# Tuning an antibody Fv against a Bacilli glutaredoxin

The binder covers a patch of glutaredoxin made of helix surfaces, strands and neighbouring loops. All structures and binding effects here are computed; none is measured.

Target: MENNILYYSDVCPDTKSFLNELNRLEVRFKSVNITESISNLKEFLAVRDNEAVFNDKKETNQVGIPVLVTEDKEYLFDGEQLRNKFDN

Starting Fv: VH: QVHLQQSGAELLRPGTSVKMSCKASGYTSTIKALGWTKQRPGHGLEWIGDIHTNSGITNYNEKFKGKATLTADKSSSTAYMQFSSLTSEDSAIYYCARLFFPYSDENAKDYWGQGTSVTVSS VL: DIILTQDELSNPVTSGESVSISCRSSKSLFLFGVGNFLNWFLQRPGQSPQLLIYLASKRYSGVSDRFSGSGSGTDFTLEISRVKAEDVGVYYCQQDLETSITFGGGTKLEIK

The two are predicted to dock like this:
Amino acid sequence: MENNILYYSDVCPDTKSFLNELNRLEVRFKSVNITESISNLKEFLAVRDNEAVFNDKKETNQVGIPVLVTEDKEYLFDGEQLRNKFDN
Amino acid sequence: QVHLQQSGAELLRPGTSVKMSCKASGYTSTIKALGWTKQRPGHGLEWIGDIHTNSGITNYNEKFKGKATLTADKSSSTAYMQFSSLTSEDSAIYYCARLFFPYSDENAKDYWGQGTSVTVSS
Amino acid sequence: DIILTQDELSNPVTSGESVSISCRSSKSLFLFGVGNFLNWFLQRPGQSPQLLIYLASKRYSGVSDRFSGSGSGTDFTLEISRVKAEDVGVYYCQQDLETSITFGGGTKLEIK
């Protein structure tokens, strides 16, 4: 993976605060809106359904977004995780 | 005020390499993301790549992969760009700039260095 | 890569007139929750680029209200009212929606 990838949805309430934190930390990423197309949804599900880090999300009926997937394969779901990775 | 100070002009021979610098100074917090842009005389602006100084993560324009190498020194707030195998087509002004993050007005700050002129002559 | 196309102005502009500069994108620049990732820069002769407009329509701090941006999705416009000698230079649109940043080819503004 050559880039950080943000999986998000325009209907997810956490999206705005997550984007604000990425902006403050000056993080570059490709964005994938999973509700924009079936192709985008399938791309996300390929990650979600093959990574154990999403098991708790699936067990609690959560989609698992927003999530930043870093180029080194970390999965960051909230501002604290973003800060731990990008705010030295 | 944040200031981006770029290294001085370079006159170089074909086939050599050059490493130019961009130092951030000023009263505000450390700038994390710095980008590099090429402008040949009489031409437009062309993004080369950028680096996140805290994480070391880089993004490159595909055209410049293998040509440009971006590095940074967090302790001195300095970003570097190295070009290899110089040709006359590398003669240009190279700007560093803080990447613009327009998600909120608080981070809508535009800082550009003064440019580094590179001339490659035989 | 996202291609940005800017039209040329056909003739120098008379001081005091208004001018419109267009930018068309090969892909929508809209990100939900944020807006359109289209920026406008002015490069005056011999100077570094300076930001005028961000998120398609927001004026950068200290930029004259003679500059206004509009548009959405793929079609964007920069309006300059009451053009002055200090407005001479090249205007670039730039997208920063994707990690591969691209610029338009530039639109040169000259005054008669």

Numbering runs sequentially along each chain. Binder residues are labelled heavy-chain or light-chain; unlabelled numbered residues are the target's. Each trial is compared with the parent sequence, the best design so far.

## Light-chain Thr99Val

This CDR-L3 threonine hydrogen-bonds to Asn3, touches Arg28 and Phe29, and bonds to Arg28 through its backbone. Would valine make the binder better?

Prediction: Probably, yes, and it is carried forward. Valine loses the Asn3 hydrogen bond but still touches Asn3 and Phe29 and keeps the backbone bond. A nonpolar branch may suit Phe29 better than a hydroxyl does.

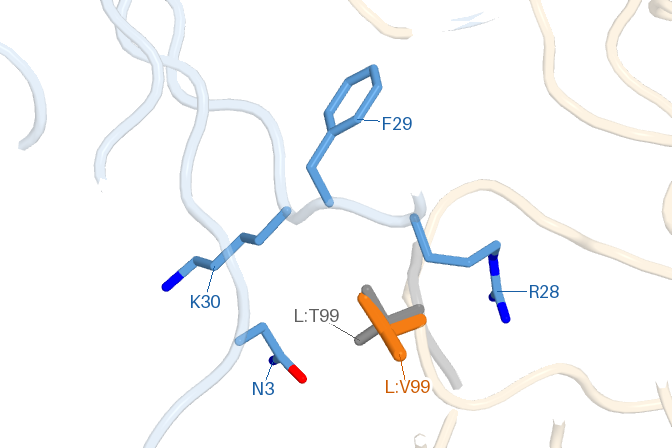
Light-chain Thr99Val near Asn3, Arg28 and Phe29, with the old side chain gray, the new orange and target residues blue. Throughout, dashed lines are the polar contacts of just the one model drawn; the text counts only contacts that most of the models share.

## Heavy-chain His52Ile + light-chain Leu31Gln + Ile101Gln

The histidine hydrogen-bonds to Leu25's backbone and touches Glu26 and Phe86. The leucine meets Tyr8 and Ser31, and the isoleucine meets Arg28. Is this combination likely to hurt the interaction?

Prediction: Yes, it likely hurts badly. No reliable complex emerges. Losing a hydrogen bond and making two nonpolar contacts polar could both contribute.

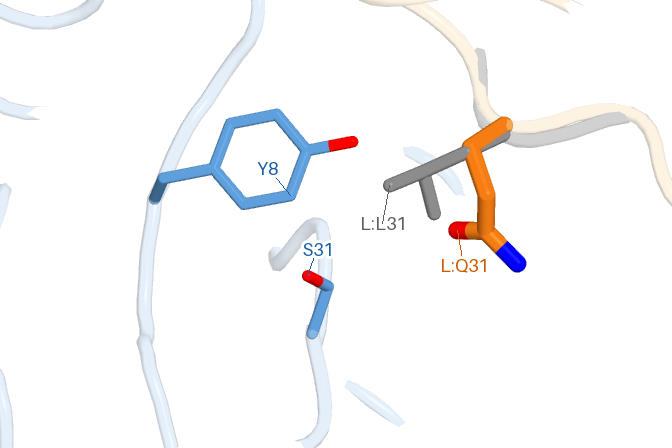
Light-chain Leu31Gln near Tyr8 and Ser31, overlaid on the parent's pose.

## Heavy-chain Ile57Glu + Ala108Leu + light-chain Leu31Phe

The CDR-H2 isoleucine rests on Phe86, the alanine has no lasting contact, and the CDR-L1 leucine meets Tyr8 and Ser31. Should the target now be held more firmly?

Prediction: Yes, more firmly, and all three stay. Glutamate hydrogen-bonds to Asn4 and touches Phe86, despite lying against like-charged Glu71. The larger phenylalanine adds Leu19, while the new leucine makes no lasting contact. Either gain could explain the result.

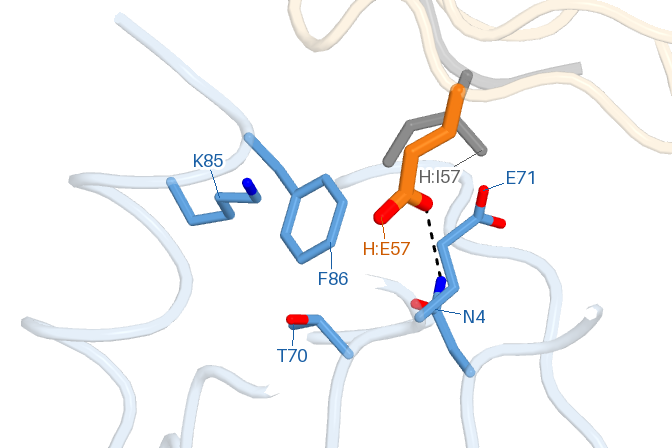
Heavy-chain Ile57Glu near Asn4, Glu71 and Phe86.

## Heavy-chain Asn54Tyr + Phe101Ile + light-chain Phe32Val

The asparagine hydrogen-bonds to Phe86's backbone. The heavy-chain phenylalanine touches Asn23, Glu26 and Arg28, and the light-chain one touches Asp10. Claim: this variant beats the parent sequence. Agree or disagree?

Prediction: Agree, it should bind better, and it becomes the parent. Tyrosine spreads across Phe86, Asp87 and Asn88, isoleucine makes a backbone bond to Asn23, and valine retains Asp10. Heavy-chain Phe100 now meets Glu26 and Arg28, so rearranged CDR-H3 packing may share the credit.

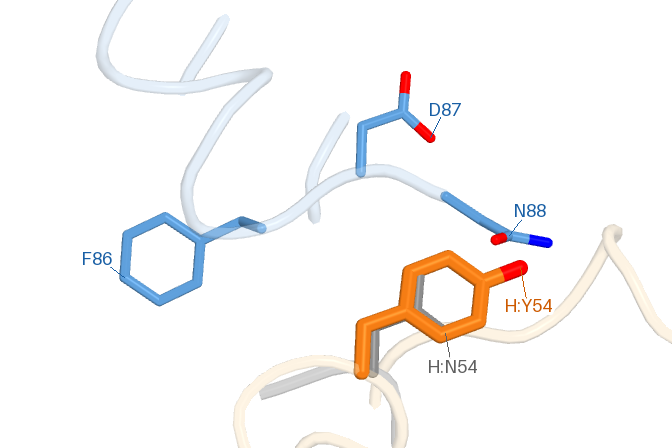
Heavy-chain Asn54Tyr beside Phe86, Asp87 and Asn88.

## Heavy-chain Glu57Lys + Thr58Arg + Ser104Leu

The glutamate bonds to Asn4 beside Glu71 and Phe86, the threonine grazes Glu71, and the serine hydrogen-bonds to Asn20 and Asn23. Would these substitutions hurt binding?

Prediction: Yes, severely. Lysine gains a salt bridge to Glu71 but loses Asn4 and Phe86, and arginine finds no steady partner. Leucine lacks serine's hydrogen-bonding hydroxyl. Together, the losses apparently outweigh the new charge pair.

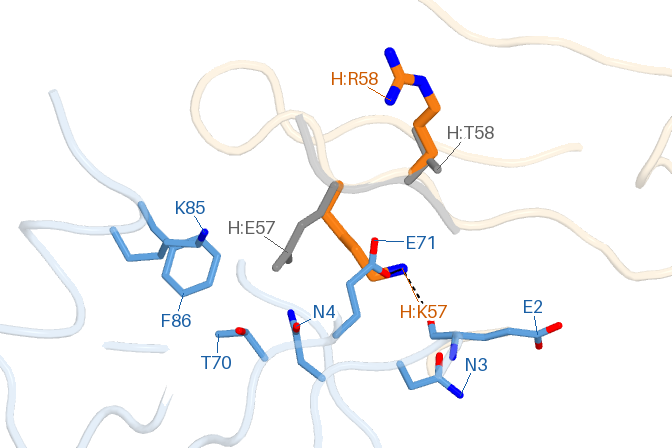
Heavy-chain Glu57Lys + Thr58Arg near Glu2, Asn4, Glu71 and Phe86.

## Heavy-chain Asp50Glu

This CDR-H2 aspartate forms a salt bridge with Arg28. Would glutamate improve the binder?

Prediction: Probably not; it looks far worse, with no dependable docking. The charge is unchanged, so the extra methylene probably misplaces the carboxylate or crowds its neighbours.

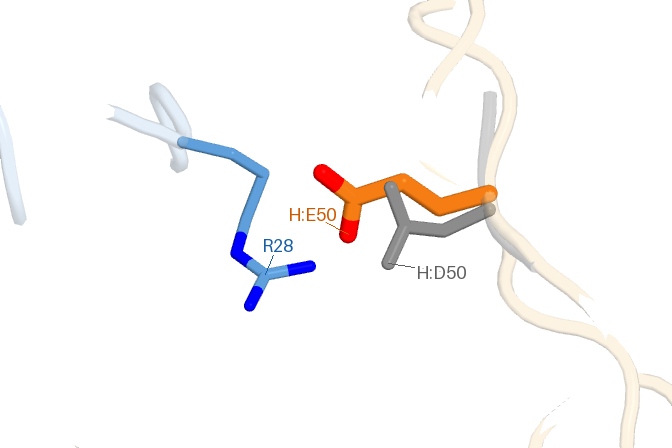
Heavy-chain Asp50Glu near Arg28, overlaid on the parent's pose.

## Heavy-chain Lys32Arg + Glu57Asp + light-chain Val99Thr

The CDR-H1 lysine lies against Leu25 and Glu26, the glutamate reaches Asn4, Glu71 and Phe86, and the valine touches Arg28 and Phe29. Are these conservative swaps likely to hurt?

Prediction: Yes, greatly. Arginine pairs with Asp87 but approaches positive Arg24. The shorter aspartate keeps Asn4 but loses its packing while staying near negative Glu71. Threonine keeps valine's contacts, though it fared worse earlier. Each may contribute.

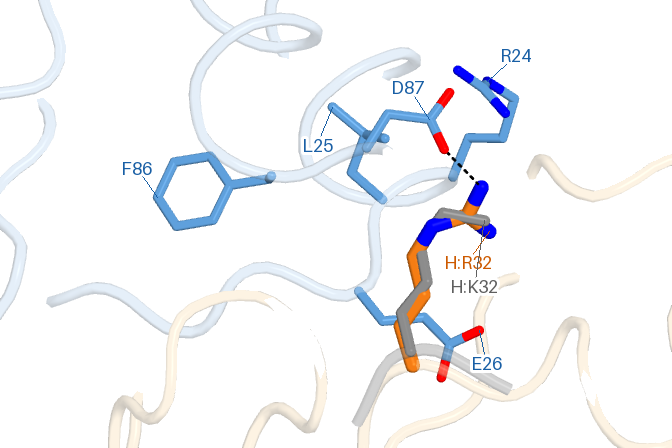
Heavy-chain Lys32Arg near Arg24, Glu26 and Asp87.

## Heavy-chain Phe100Pro

This CDR-H3 ring lies against Glu26 and Arg28. Should proline leave the target more firmly bound?

Prediction: No, much less firmly. Proline makes no lasting contact, and heavy-chain Ile101 and Tyr103 lose their backbone bonds to Asn23. It probably both removes packing and distorts the loop.

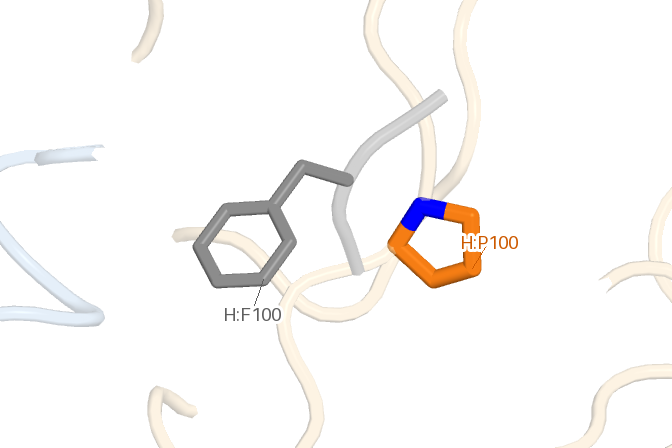
Heavy-chain Phe100Pro, with the old binder overlaid on the new pose and no target residue close enough to draw.

## Heavy-chain Asp50Ser + Ser55Leu + light-chain Glu98Arg

The aspartate pairs with Arg28, the serine touches Phe86, and the glutamate's backbone bonds to Arg28. Claim: this variant binds better. Agree or disagree?

Prediction: Disagree; it should bind far worse, and no convincing complex forms. Removing two acids and adding a positive charge near Arg28 is a plausible cause, though leucine's part is unknown.

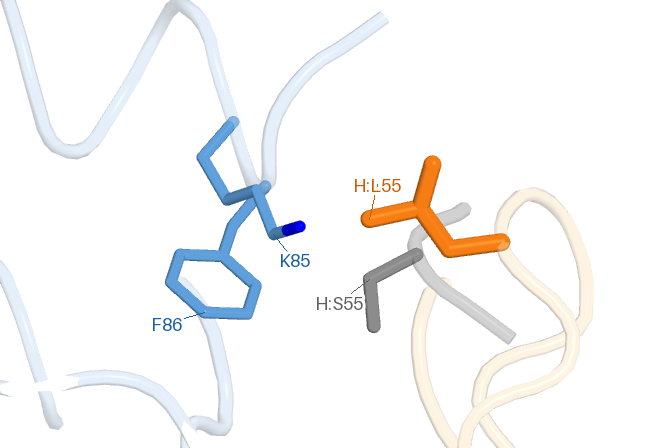
Heavy-chain Ser55Leu near Lys85 and Phe86, overlaid on the parent's pose.

## Heavy-chain Ala33Pro

This CDR-H1 alanine hydrogen-bonds to Glu26 through its backbone. Would proline hurt how the binder sticks?

Prediction: Yes, heavily, leaving the binding position uncertain. Proline has no backbone NH and restricts the loop's shape, either of which could break that bond.

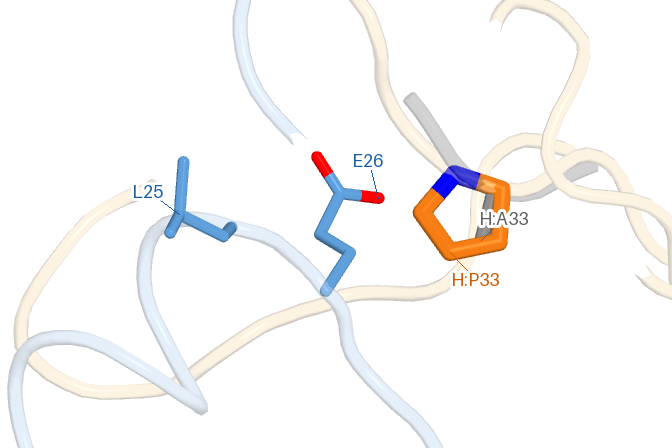
Heavy-chain Ala33Pro near Leu25 and Glu26, overlaid on the parent's pose.

## Heavy-chain Ile101Val + Ser104Gly + light-chain Val99Thr

The isoleucine's backbone bonds to Asn23, the serine bonds to Asn20 and Asn23, and the valine touches Arg28 and Phe29. Would this set make a better binder?

Prediction: Probably not; it looks much worse. Threonine regains the Asn3 bond, but both heavy-chain positions lose steady contact. CDR-H3 seems to loosen its hold on the target helix.

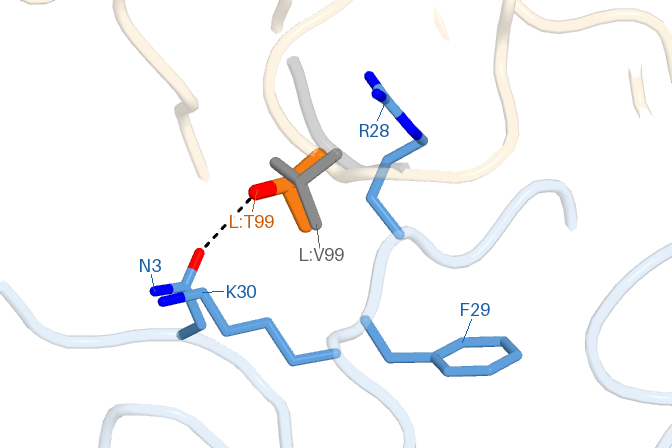
Light-chain Val99Thr near Asn3, Arg28 and Phe29.

## Heavy-chain Asp50Glu + His52Leu + Pro102Ser

The aspartate pairs with Arg28, the histidine engages Leu25's backbone and Phe86, and the proline touches Glu26. Is the interaction likely to suffer?

Prediction: Yes, severely, with no trustworthy pose. Heavy-chain Asp50Glu did the same alone, so this says little about the other two.

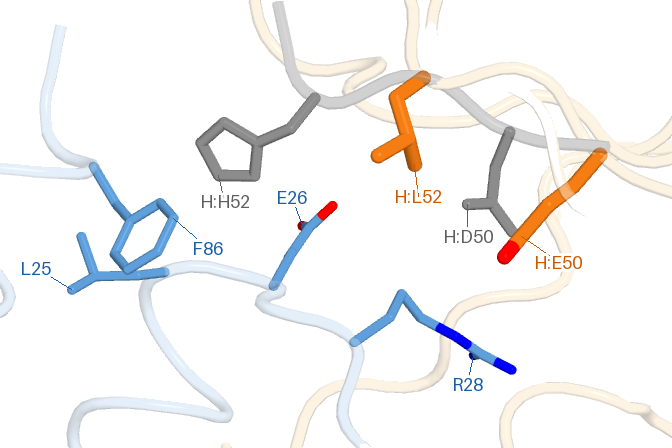
Heavy-chain His52Leu + Asp50Glu near Leu25, Glu26, Arg28 and Phe86.

## Heavy-chain Ser55Arg + Tyr103Asp + light-chain Phe31Tyr

The serine touches Phe86, the tyrosine lies on Asn23 with a backbone bond, and the phenylalanine meets Tyr8, Leu19 and Ser31. Should this variant hold more firmly?

Prediction: No, far less firmly, and its placement is unreliable. Burying new charges or a hydroxyl may be costly, but the causes cannot be separated.

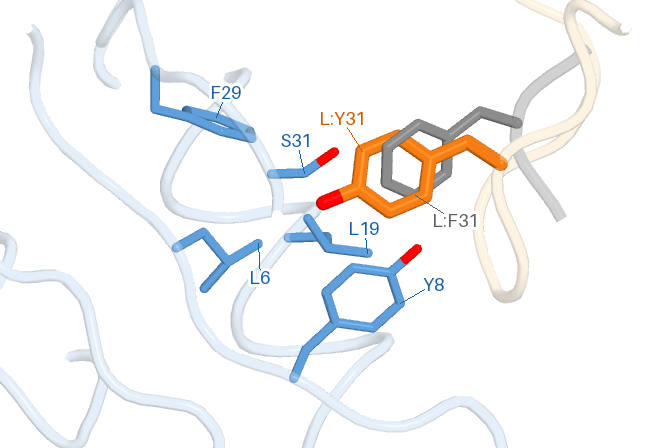
Light-chain Phe31Tyr near Tyr8, Leu19, Phe29 and Ser31.

## Light-chain Ile101Arg

This CDR-L3 isoleucine rests against Arg28. Claim: arginine makes a better binder. Agree or disagree?

Prediction: Disagree; it should bind far worse. The new arginine sits close to Arg28, and CDR-H3 loses contacts with Asn23, Glu26 and Arg28. Charge repulsion probably unsettles the interface.

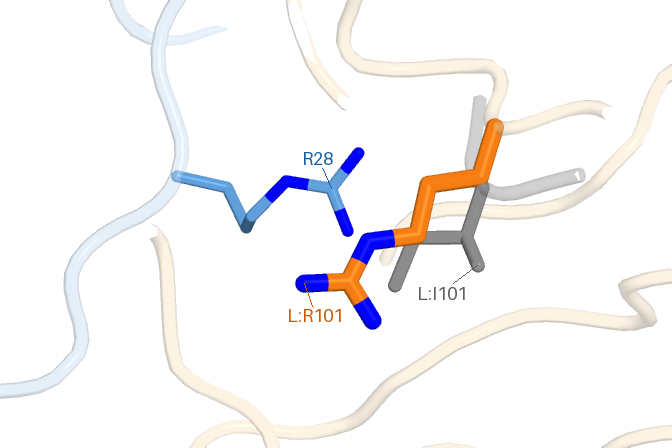
Light-chain Ile101Arg beside Arg28.

## Heavy-chain Lys32Arg + Ile101Phe + light-chain Phe31Leu

The lysine touches Leu25 and Glu26, the isoleucine's backbone bonds to Asn23, and the phenylalanine meets Tyr8, Leu19 and Ser31. Would these substitutions hurt binding?

Prediction: Yes, they should. Arginine again pairs with Asp87 while nearing Arg24, and leucine gives up Leu19. The restored phenylalanine takes over Glu26 and Arg28 from heavy-chain Phe100. These exchanges apparently cost more than they return.

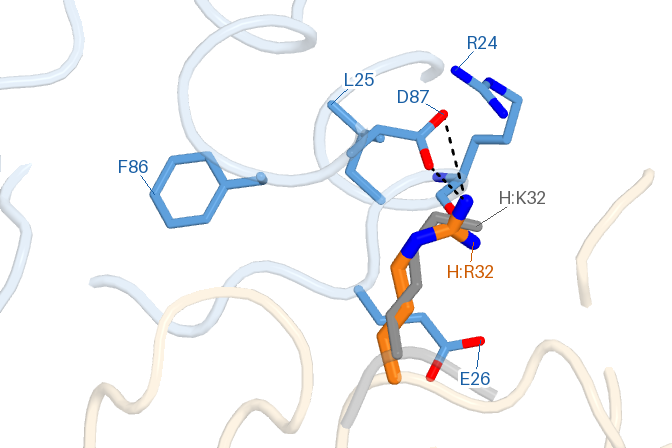
Heavy-chain Lys32Arg near Arg24, Leu25 and Asp87.

## What this target wants

The best design combines heavy-chain Asn54Tyr + Ile57Glu + Phe101Ile + Ala108Leu with light-chain Leu31Phe + Phe32Val + Thr99Val. It is predicted to bind far better than the start, with a confidently modelled interface.

Final Fv: VH: QVHLQQSGAELLRPGTSVKMSCKASGYTSTIKALGWTKQRPGHGLEWIGDIHTYSGETNYNEKFKGKATLTADKSSSTAYMQFSSLTSEDSAIYYCARLFIPYSDENLKDYWGQGTSVTVSS VL: DIILTQDELSNPVTSGESVSISCRSSKSLFFVGVGNFLNWFLQRPGQSPQLLIYLASKRYSGVSDRFSGSGSGTDFTLEISRVKAEDVGVYYCQQDLEVSITFGGGTKLEIK

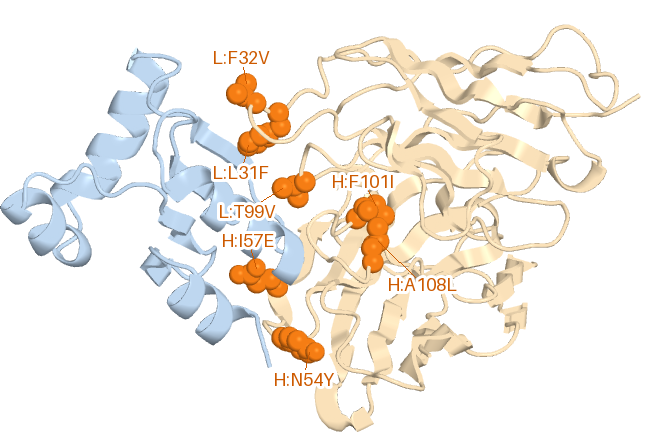
The final complex, target pale blue and binder pale orange, with changed side chains as orange spheres.

Around Arg28, the predictions favor a short acid, heavy-chain Asp50, and nonpolar neighbours: heavy-chain Phe100 and light-chain Val99 and Ile101. Glu26 takes a backbone bond from heavy-chain Ala33 and a salt bridge from heavy-chain Arg98, which is never varied.

With less certainty, since these positions change only in groups, they favor heavy-chain His52, Tyr54 and Glu57 around Phe86, a small hydroxyl at heavy-chain Ser104 for Asn20 and Asn23, and an aromatic light-chain Phe31 against Tyr8 and Leu19.

They argue against lengthening heavy-chain Asp50, placing positive charge beside Arg28, or putting proline at heavy-chain 33 or 100. A new salt bridge at the rim does not by itself signal better predicted binding.